# Shaping a nanobody against heat shock protein 15

The target is heat shock protein 15 from Coprothermobacter.

Target sequence: MRLDKFLKESGIIKRRTLAQRIIQAGYVKINGKLAKQSDPVKVDDMIEVDTPVAYTRYVVINVERPSKAELQERIKKTDDFS

Starting nanobody, numbered sequentially along the chain: EVQLVESGGGLVQAGGSLRLSCAASGFISDKYSTTWYRQAPGKEREWVAAIDYYGIIFYADSVKGRFTISRDNSKNTVYLQMNSLKPEDTAVYYCNVRTRDEDGRYDYYWGQGTQVTVSS

Every structure and outcome here comes from computational prediction, and none is measured.

## The binder's CDR2

Problem: Would glutamate in place of the binder's Asp52, with leucine in place of Phe58, strengthen the grip of the starting design, our first reference?

Solution: No, the predicted grip is far weaker. In the reference, Asp52 hydrogen-bonds to the target's Tyr27, and Phe58 rests on its Thr51, Pro52 and Val53. The candidate finds no reliable pose. Either the longer acid or the missing ring could be responsible.

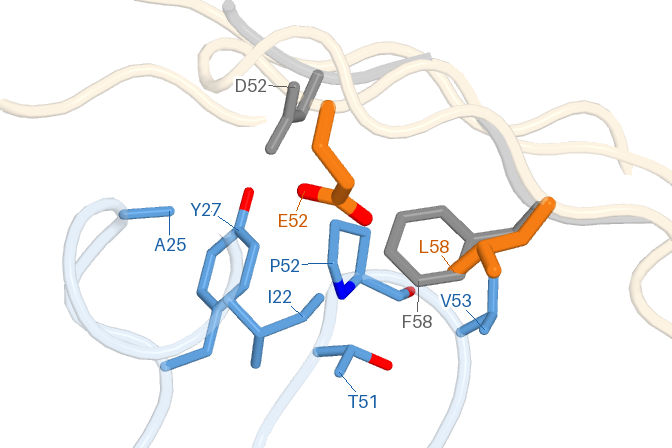
Glu52 and Leu58 laid onto the reference pose near the target's Tyr27 and Pro52, with old side chains gray, new ones orange and target residues blue. In every panel, a dashed line is a polar contact in that particular model; some don't hold up in repeat predictions, and the text doesn't count them.

Problem: Built with serine in place of Ala50 and asparagine in place of Phe58, would the binder beat the reference?

Solution: Probably not; it is predicted to fall far short. Ala50 grazes the target's Pro52 and Val53, which Phe58 covers. Both swaps bring polar groups to a largely nonpolar patch, perhaps explaining why no convincing complex emerges.

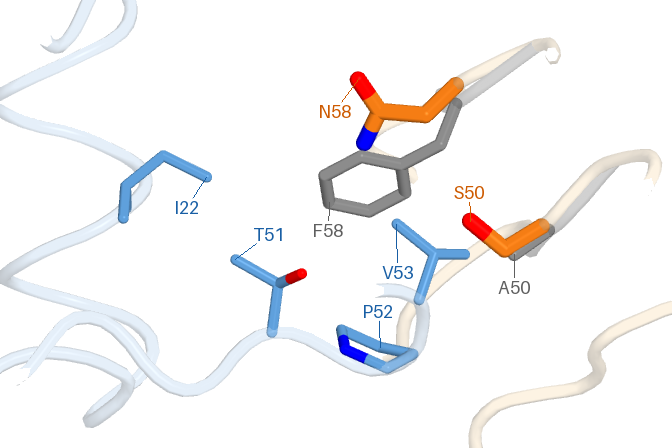
Ser50 and Asn58 laid onto the reference pose beside the target's Thr51, Pro52 and Val53.

Problem: Is binding preserved with lysine in place of Tyr54 and glutamine in place of Ile56?

Solution: No, predicted binding is greatly reduced. Tyr54 lies on the target's Ala25, and Ile56 on its Arg21 and Ile22. The candidate's placement is uncertain, but lysine might be repelled by Arg21, and glutamine gives up a hydrophobic contact.

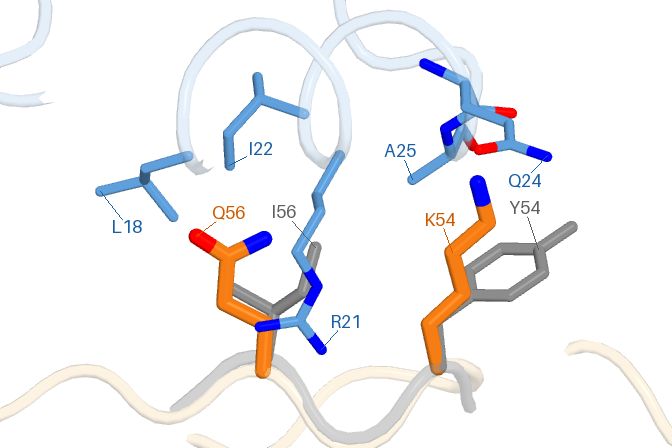
Lys54 and Gln56 laid onto the reference pose by the target's Arg21, Ile22 and Ala25.

Problem: Is the effect of tryptophan in place of Phe58 on affinity positive, negative or null?

Solution: Positive, in the prediction. Tryptophan keeps the contacts with the target's Thr51, Pro52 and Val53 and also reaches Tyr27, so its broader ring seems to cover this patch more fully. In CDR3, Arg98 and Arg100 gain hydrogen bonds to the backbone of the target's Asp50 and Gly26, respectively. This candidate becomes the reference.

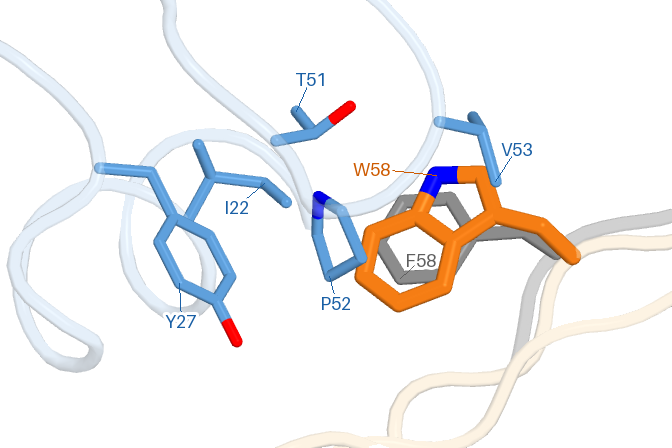
Trp58 with the target's Tyr27, Thr51, Pro52 and Val53.

Problem: Would methionine in place of Tyr54, with aspartate in place of Gly55, strengthen the grip?

Solution: Yes, it strengthens predicted binding. Met54 retains tyrosine's backbone hydrogen bond to the target's Arg21 and its contact with Ala25, and adds Gln24. The neighboring Tyr53 gains a hydrogen bond to the Ala25 backbone. Flexible methionine may fit the helix better, while Asp55, which like glycine only brushes Arg21, may complement its charge. Their shares cannot be separated, and both swaps join Trp58 in the reference.

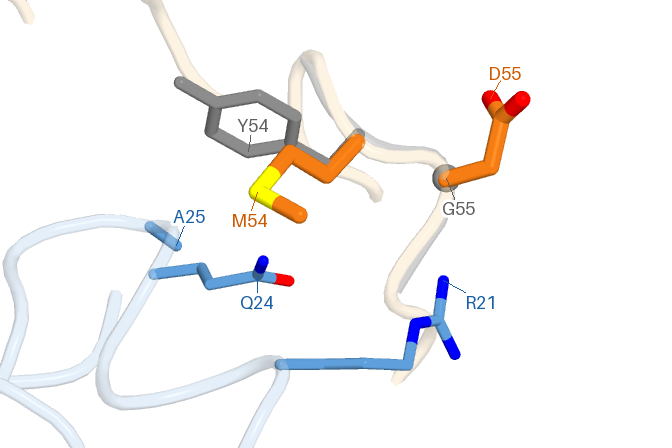
Met54 and Asp55 beside the target's Arg21, Gln24 and Ala25.

## The loops around the target's Tyr27 and Pro52

Problem: Would a candidate with arginine in place of Ser33 and glutamate in place of Asp55 outdo the reference?

Solution: Probably not; it is expected to trail by a wide margin. Arg33, in CDR1, stays on the target's Pro52 and adds a salt bridge to its Asp50, while Glu55 still just skims Arg21. But the pose shifts: Arg98 loses its hydrogen bonds to the target's backbone, and Tyr108 leaves the target's Phe81. The new salt bridge may come at the expense of the overall fit.

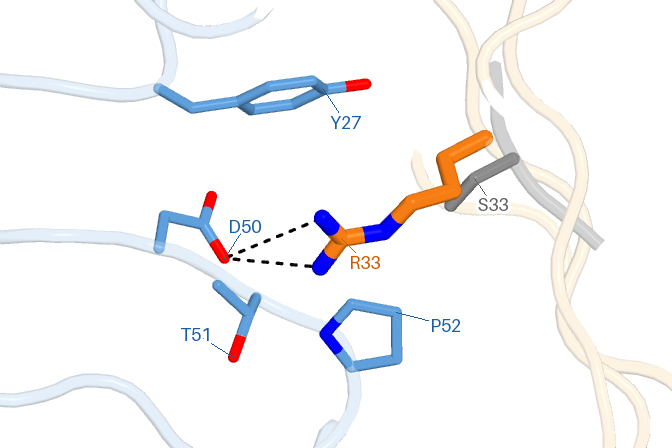
Arg33 near the target's Tyr27, Asp50 and Pro52.

Problem: Does binding survive serine in place of Asp52 and proline in place of Ile56?

Solution: No, modelled binding drops sharply, and no dependable pose remains. Serine may be too short to reproduce aspartate's hydrogen bond to the target's Tyr27. Proline could bend CDR2 and withdraw the contact with Arg21 and Ile22.

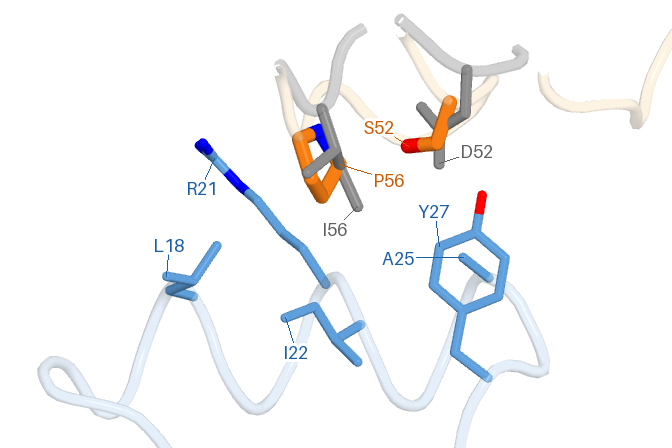
Ser52 and Pro56 near the target's Arg21, Ile22 and Tyr27.

Problem: What is the effect on affinity of phenylalanine in place of Tyr53 and histidine in place of Arg98?

Solution: Negative, as computed. Phe53 still lies on the target's Ala25 but, lacking a hydroxyl, loses the hydrogen bond to its backbone. Arg98 forms a salt bridge with the target's Asp50 and hydrogen-bonds to the backbone there and at Thr51. Histidine, shorter and mostly neutral, makes no lasting contact. Either loss could matter.

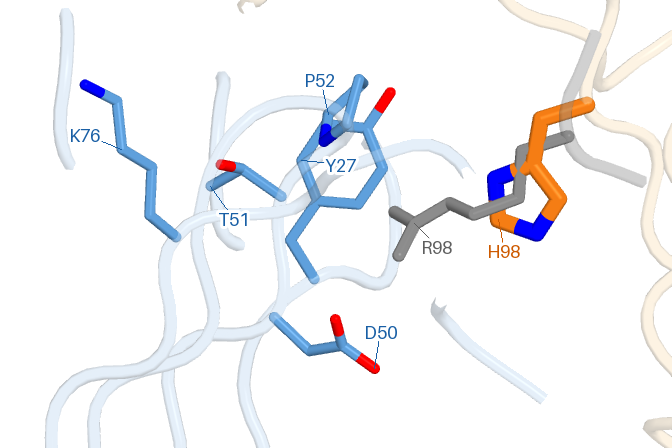
His98 with the target's Asp50, Thr51 and Pro52.

Problem: Would proline in place of the binder's Ala50 tighten its hold?

Solution: No, the predicted hold is much weaker. Proline presses on the target's Pro52 and Val53, which alanine only grazes, yet Tyr108 loses the target's Phe81. Proline lacks a backbone NH and may distort the strand leading into CDR2, so closer contact need not mean a better fit.

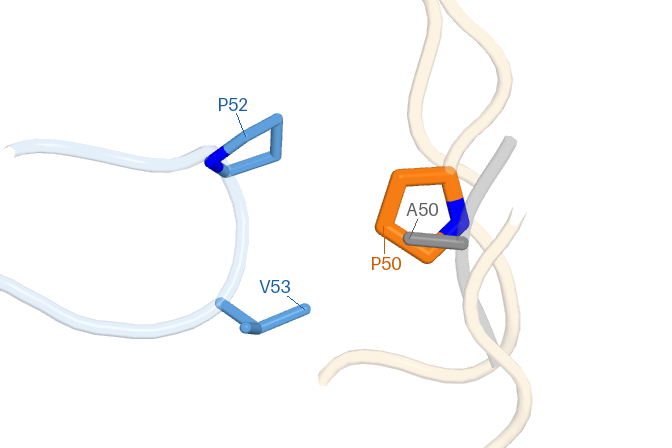
The binder's Pro50 beside the target's Pro52 and Val53.

Problem: With aspartate in place of Ser33, would the binder surpass the reference?

Solution: Probably not; the prediction puts it far behind. Asp33 keeps serine's contact with the target's Pro52 and adds a hydrogen bond to Tyr27, but Ile56 comes off the target's Ile22. This swap stands alone, so the cost is its own. Burying a charge here may outweigh the new bond.

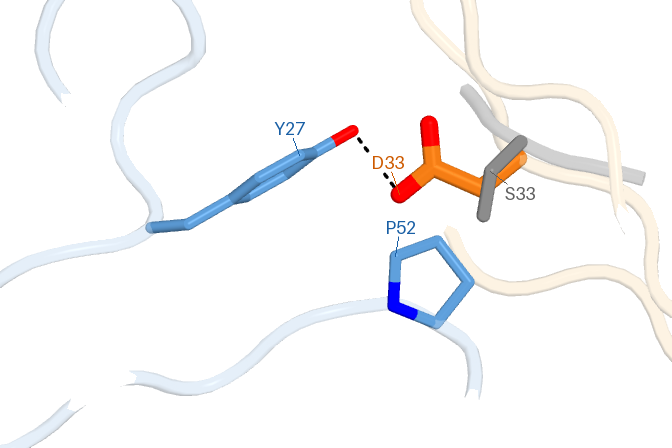
Asp33 with the target's Tyr27 and Pro52.

## The edges of CDR3 and CDR1

Problem: Is binding maintained with threonine in place of Arg100 and arginine in place of Tyr108?

Solution: Yes, it is essentially preserved in the model. Thr100 gives up the hydrogen bond to the backbone of the target's Gly26, while Arg108 lies against its Phe81 as tyrosine does. These positions seem tolerant, although the swaps could offset each other. Neither is carried forward.

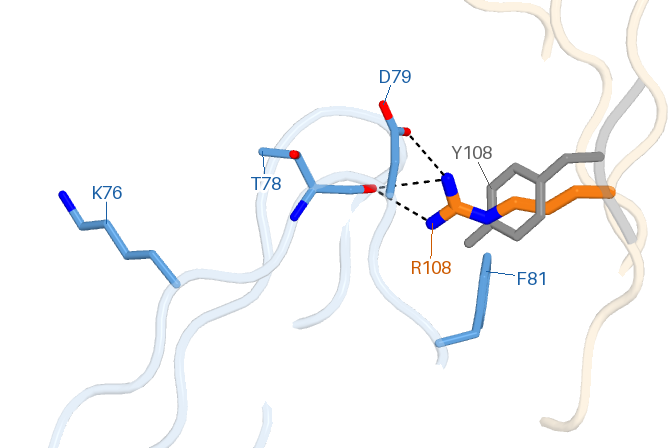
Arg108 near the target's Thr78 and Phe81.

Problem: Is the effect of threonine in place of Tyr32 positive, negative or null?

Solution: Null, by prediction. Neither residue makes sustained contact with the target, which probably explains why the ring is dispensable. The reference keeps tyrosine.

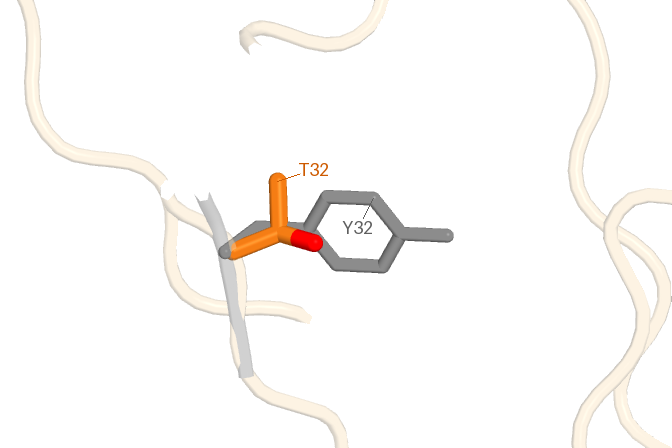
Thr32, with no target residue close enough to draw.

## The surface from the target's Arg21 to Val53

Problem: Would threonine in place of Ser33, with leucine in place of Ile56, firm up the grip?

Solution: No, the computed grip is far weaker. Thr33 stays on the target's Pro52 and adds a hydrogen bond to Tyr27, and Leu56 keeps isoleucine's contacts with Arg21 and Ile22. Tyr108 loses the target's Phe81, but the contacts do not readily explain so large a decline.

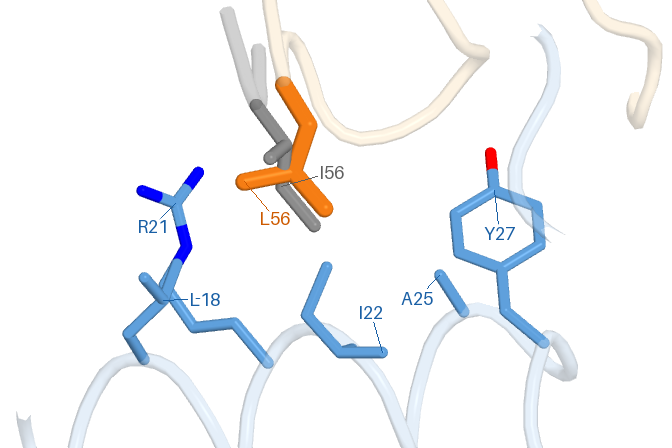
Leu56 beside the target's Arg21 and Ile22.

Problem: Would glutamate in place of Tyr53 and phenylalanine in place of Tyr106 put the binder ahead of the reference?

Solution: Probably not; it is predicted to fall short. Glu53 loses both the packing and the hydrogen bond at the target's Ala25, keeping only glancing contact. Phe106 settles against the target's Asp50, which tyrosine merely skims. Losing the Ala25 hydrogen bond is common to both replacements of Tyr53, suggesting that it matters, though neither is tested alone.

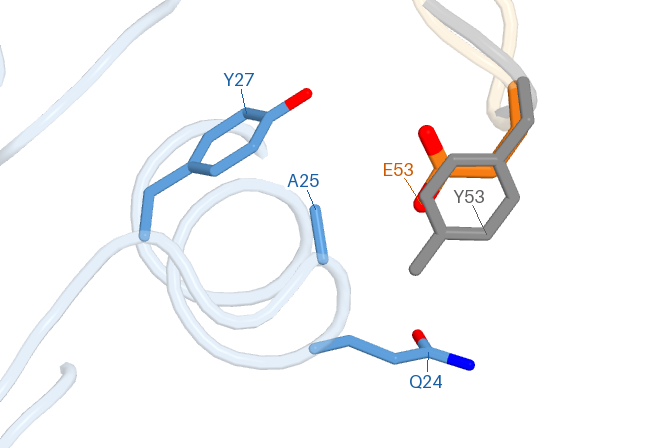
Glu53 near the target's Gln24, Ala25 and Tyr27.

Problem: Is binding retained with glycine in place of Ser33 and serine in place of Thr35?

Solution: No, expected binding is greatly reduced. Gly33 lets go of the target's Pro52, and Ser35 loses threonine's light touch on its Val53. CDR3 contacts rearrange, with Arg98 losing its hydrogen bond to the target's Thr51. Trimming both side chains may leave Pro52 poorly supported.

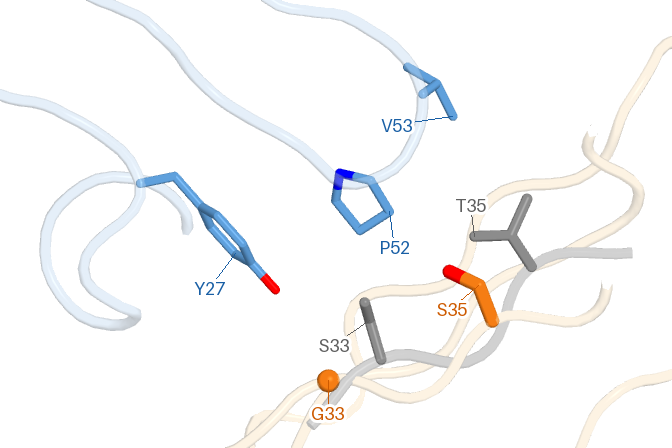
Gly33 and Ser35 near the target's Tyr27, Pro52 and Val53.

Problem: How does affinity respond to alanine in place of Asp52 and glycine in place of Asp55?

Solution: The predicted effect is strongly negative. Ala52 touches the target's Tyr27 but cannot hydrogen-bond to it. Trp58 also loses Tyr27, Tyr53 its bond to Ala25, and Tyr108 its contact with Phe81. Gly55 only brushes Arg21 and is present in the starting design, so Asp52 seems the likelier loss, though this pair cannot prove it.

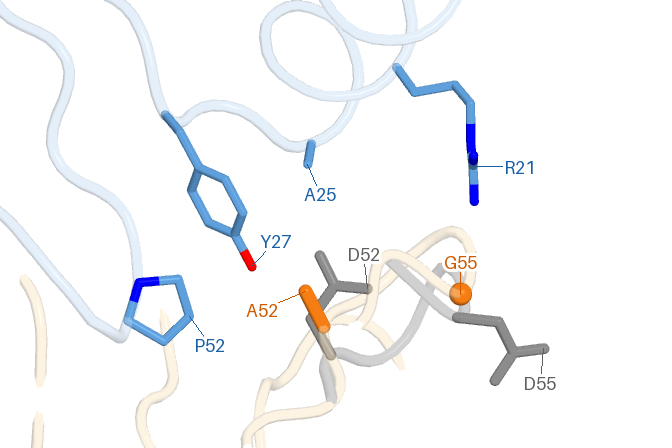
Ala52 and Gly55 near the target's Arg21, Ala25 and Tyr27.

## What the target wants

The best design carries Met54, Asp55 and Trp58. It is predicted to bind far better than the start, with moderate confidence in the modelled interface.

Final sequence: EVQLVESGGGLVQAGGSLRLSCAASGFISDKYSTTWYRQAPGKEREWVAAIDYMDIIWYADSVKGRFTISRDNSKNTVYLQMNSLKPEDTAVYYCNVRTRDEDGRYDYYWGQGTQVTVSS

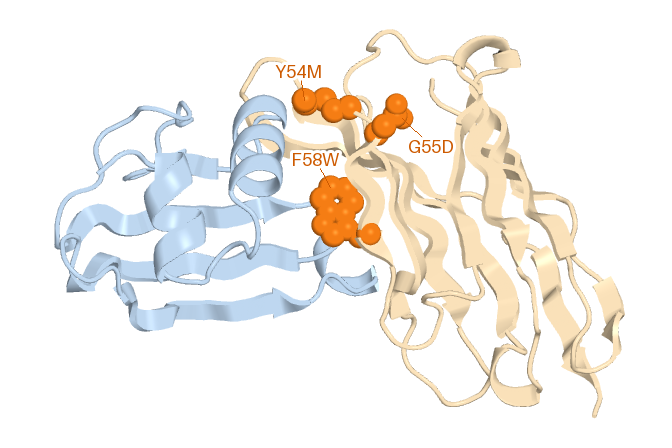
The final complex, with the target pale blue, the binder pale orange and the changed side chains as orange spheres.

The predictions favor a broad aromatic at binder position 58, spanning the target's Tyr27 and its Thr51 to Val53 stretch. Along the target's helix, they favor Met54 paired with Asp55, and hydrophobic Ile56 against Arg21 and Ile22.

They also favor keeping the binder's polar anchors: Asp52 to Tyr27, Tyr53 to the Ala25 backbone, and Arg98 to the target's Asp50. The evidence for each comes from paired swaps. Framework Trp47 and Trp110 rest on the target's Val53 and Phe81, respectively, but remain untested.

Beside the target's Pro52, the models prefer the binder's small Ser33 and Ala50. Avoid aspartate at 33 and proline at 50, and be wary of any other replacement for Ser33. Binder positions 32, 100 and 108 appear more forgiving. Throughout, an added hydrogen bond or salt bridge is no assurance of better predicted binding when established contacts slip elsewhere.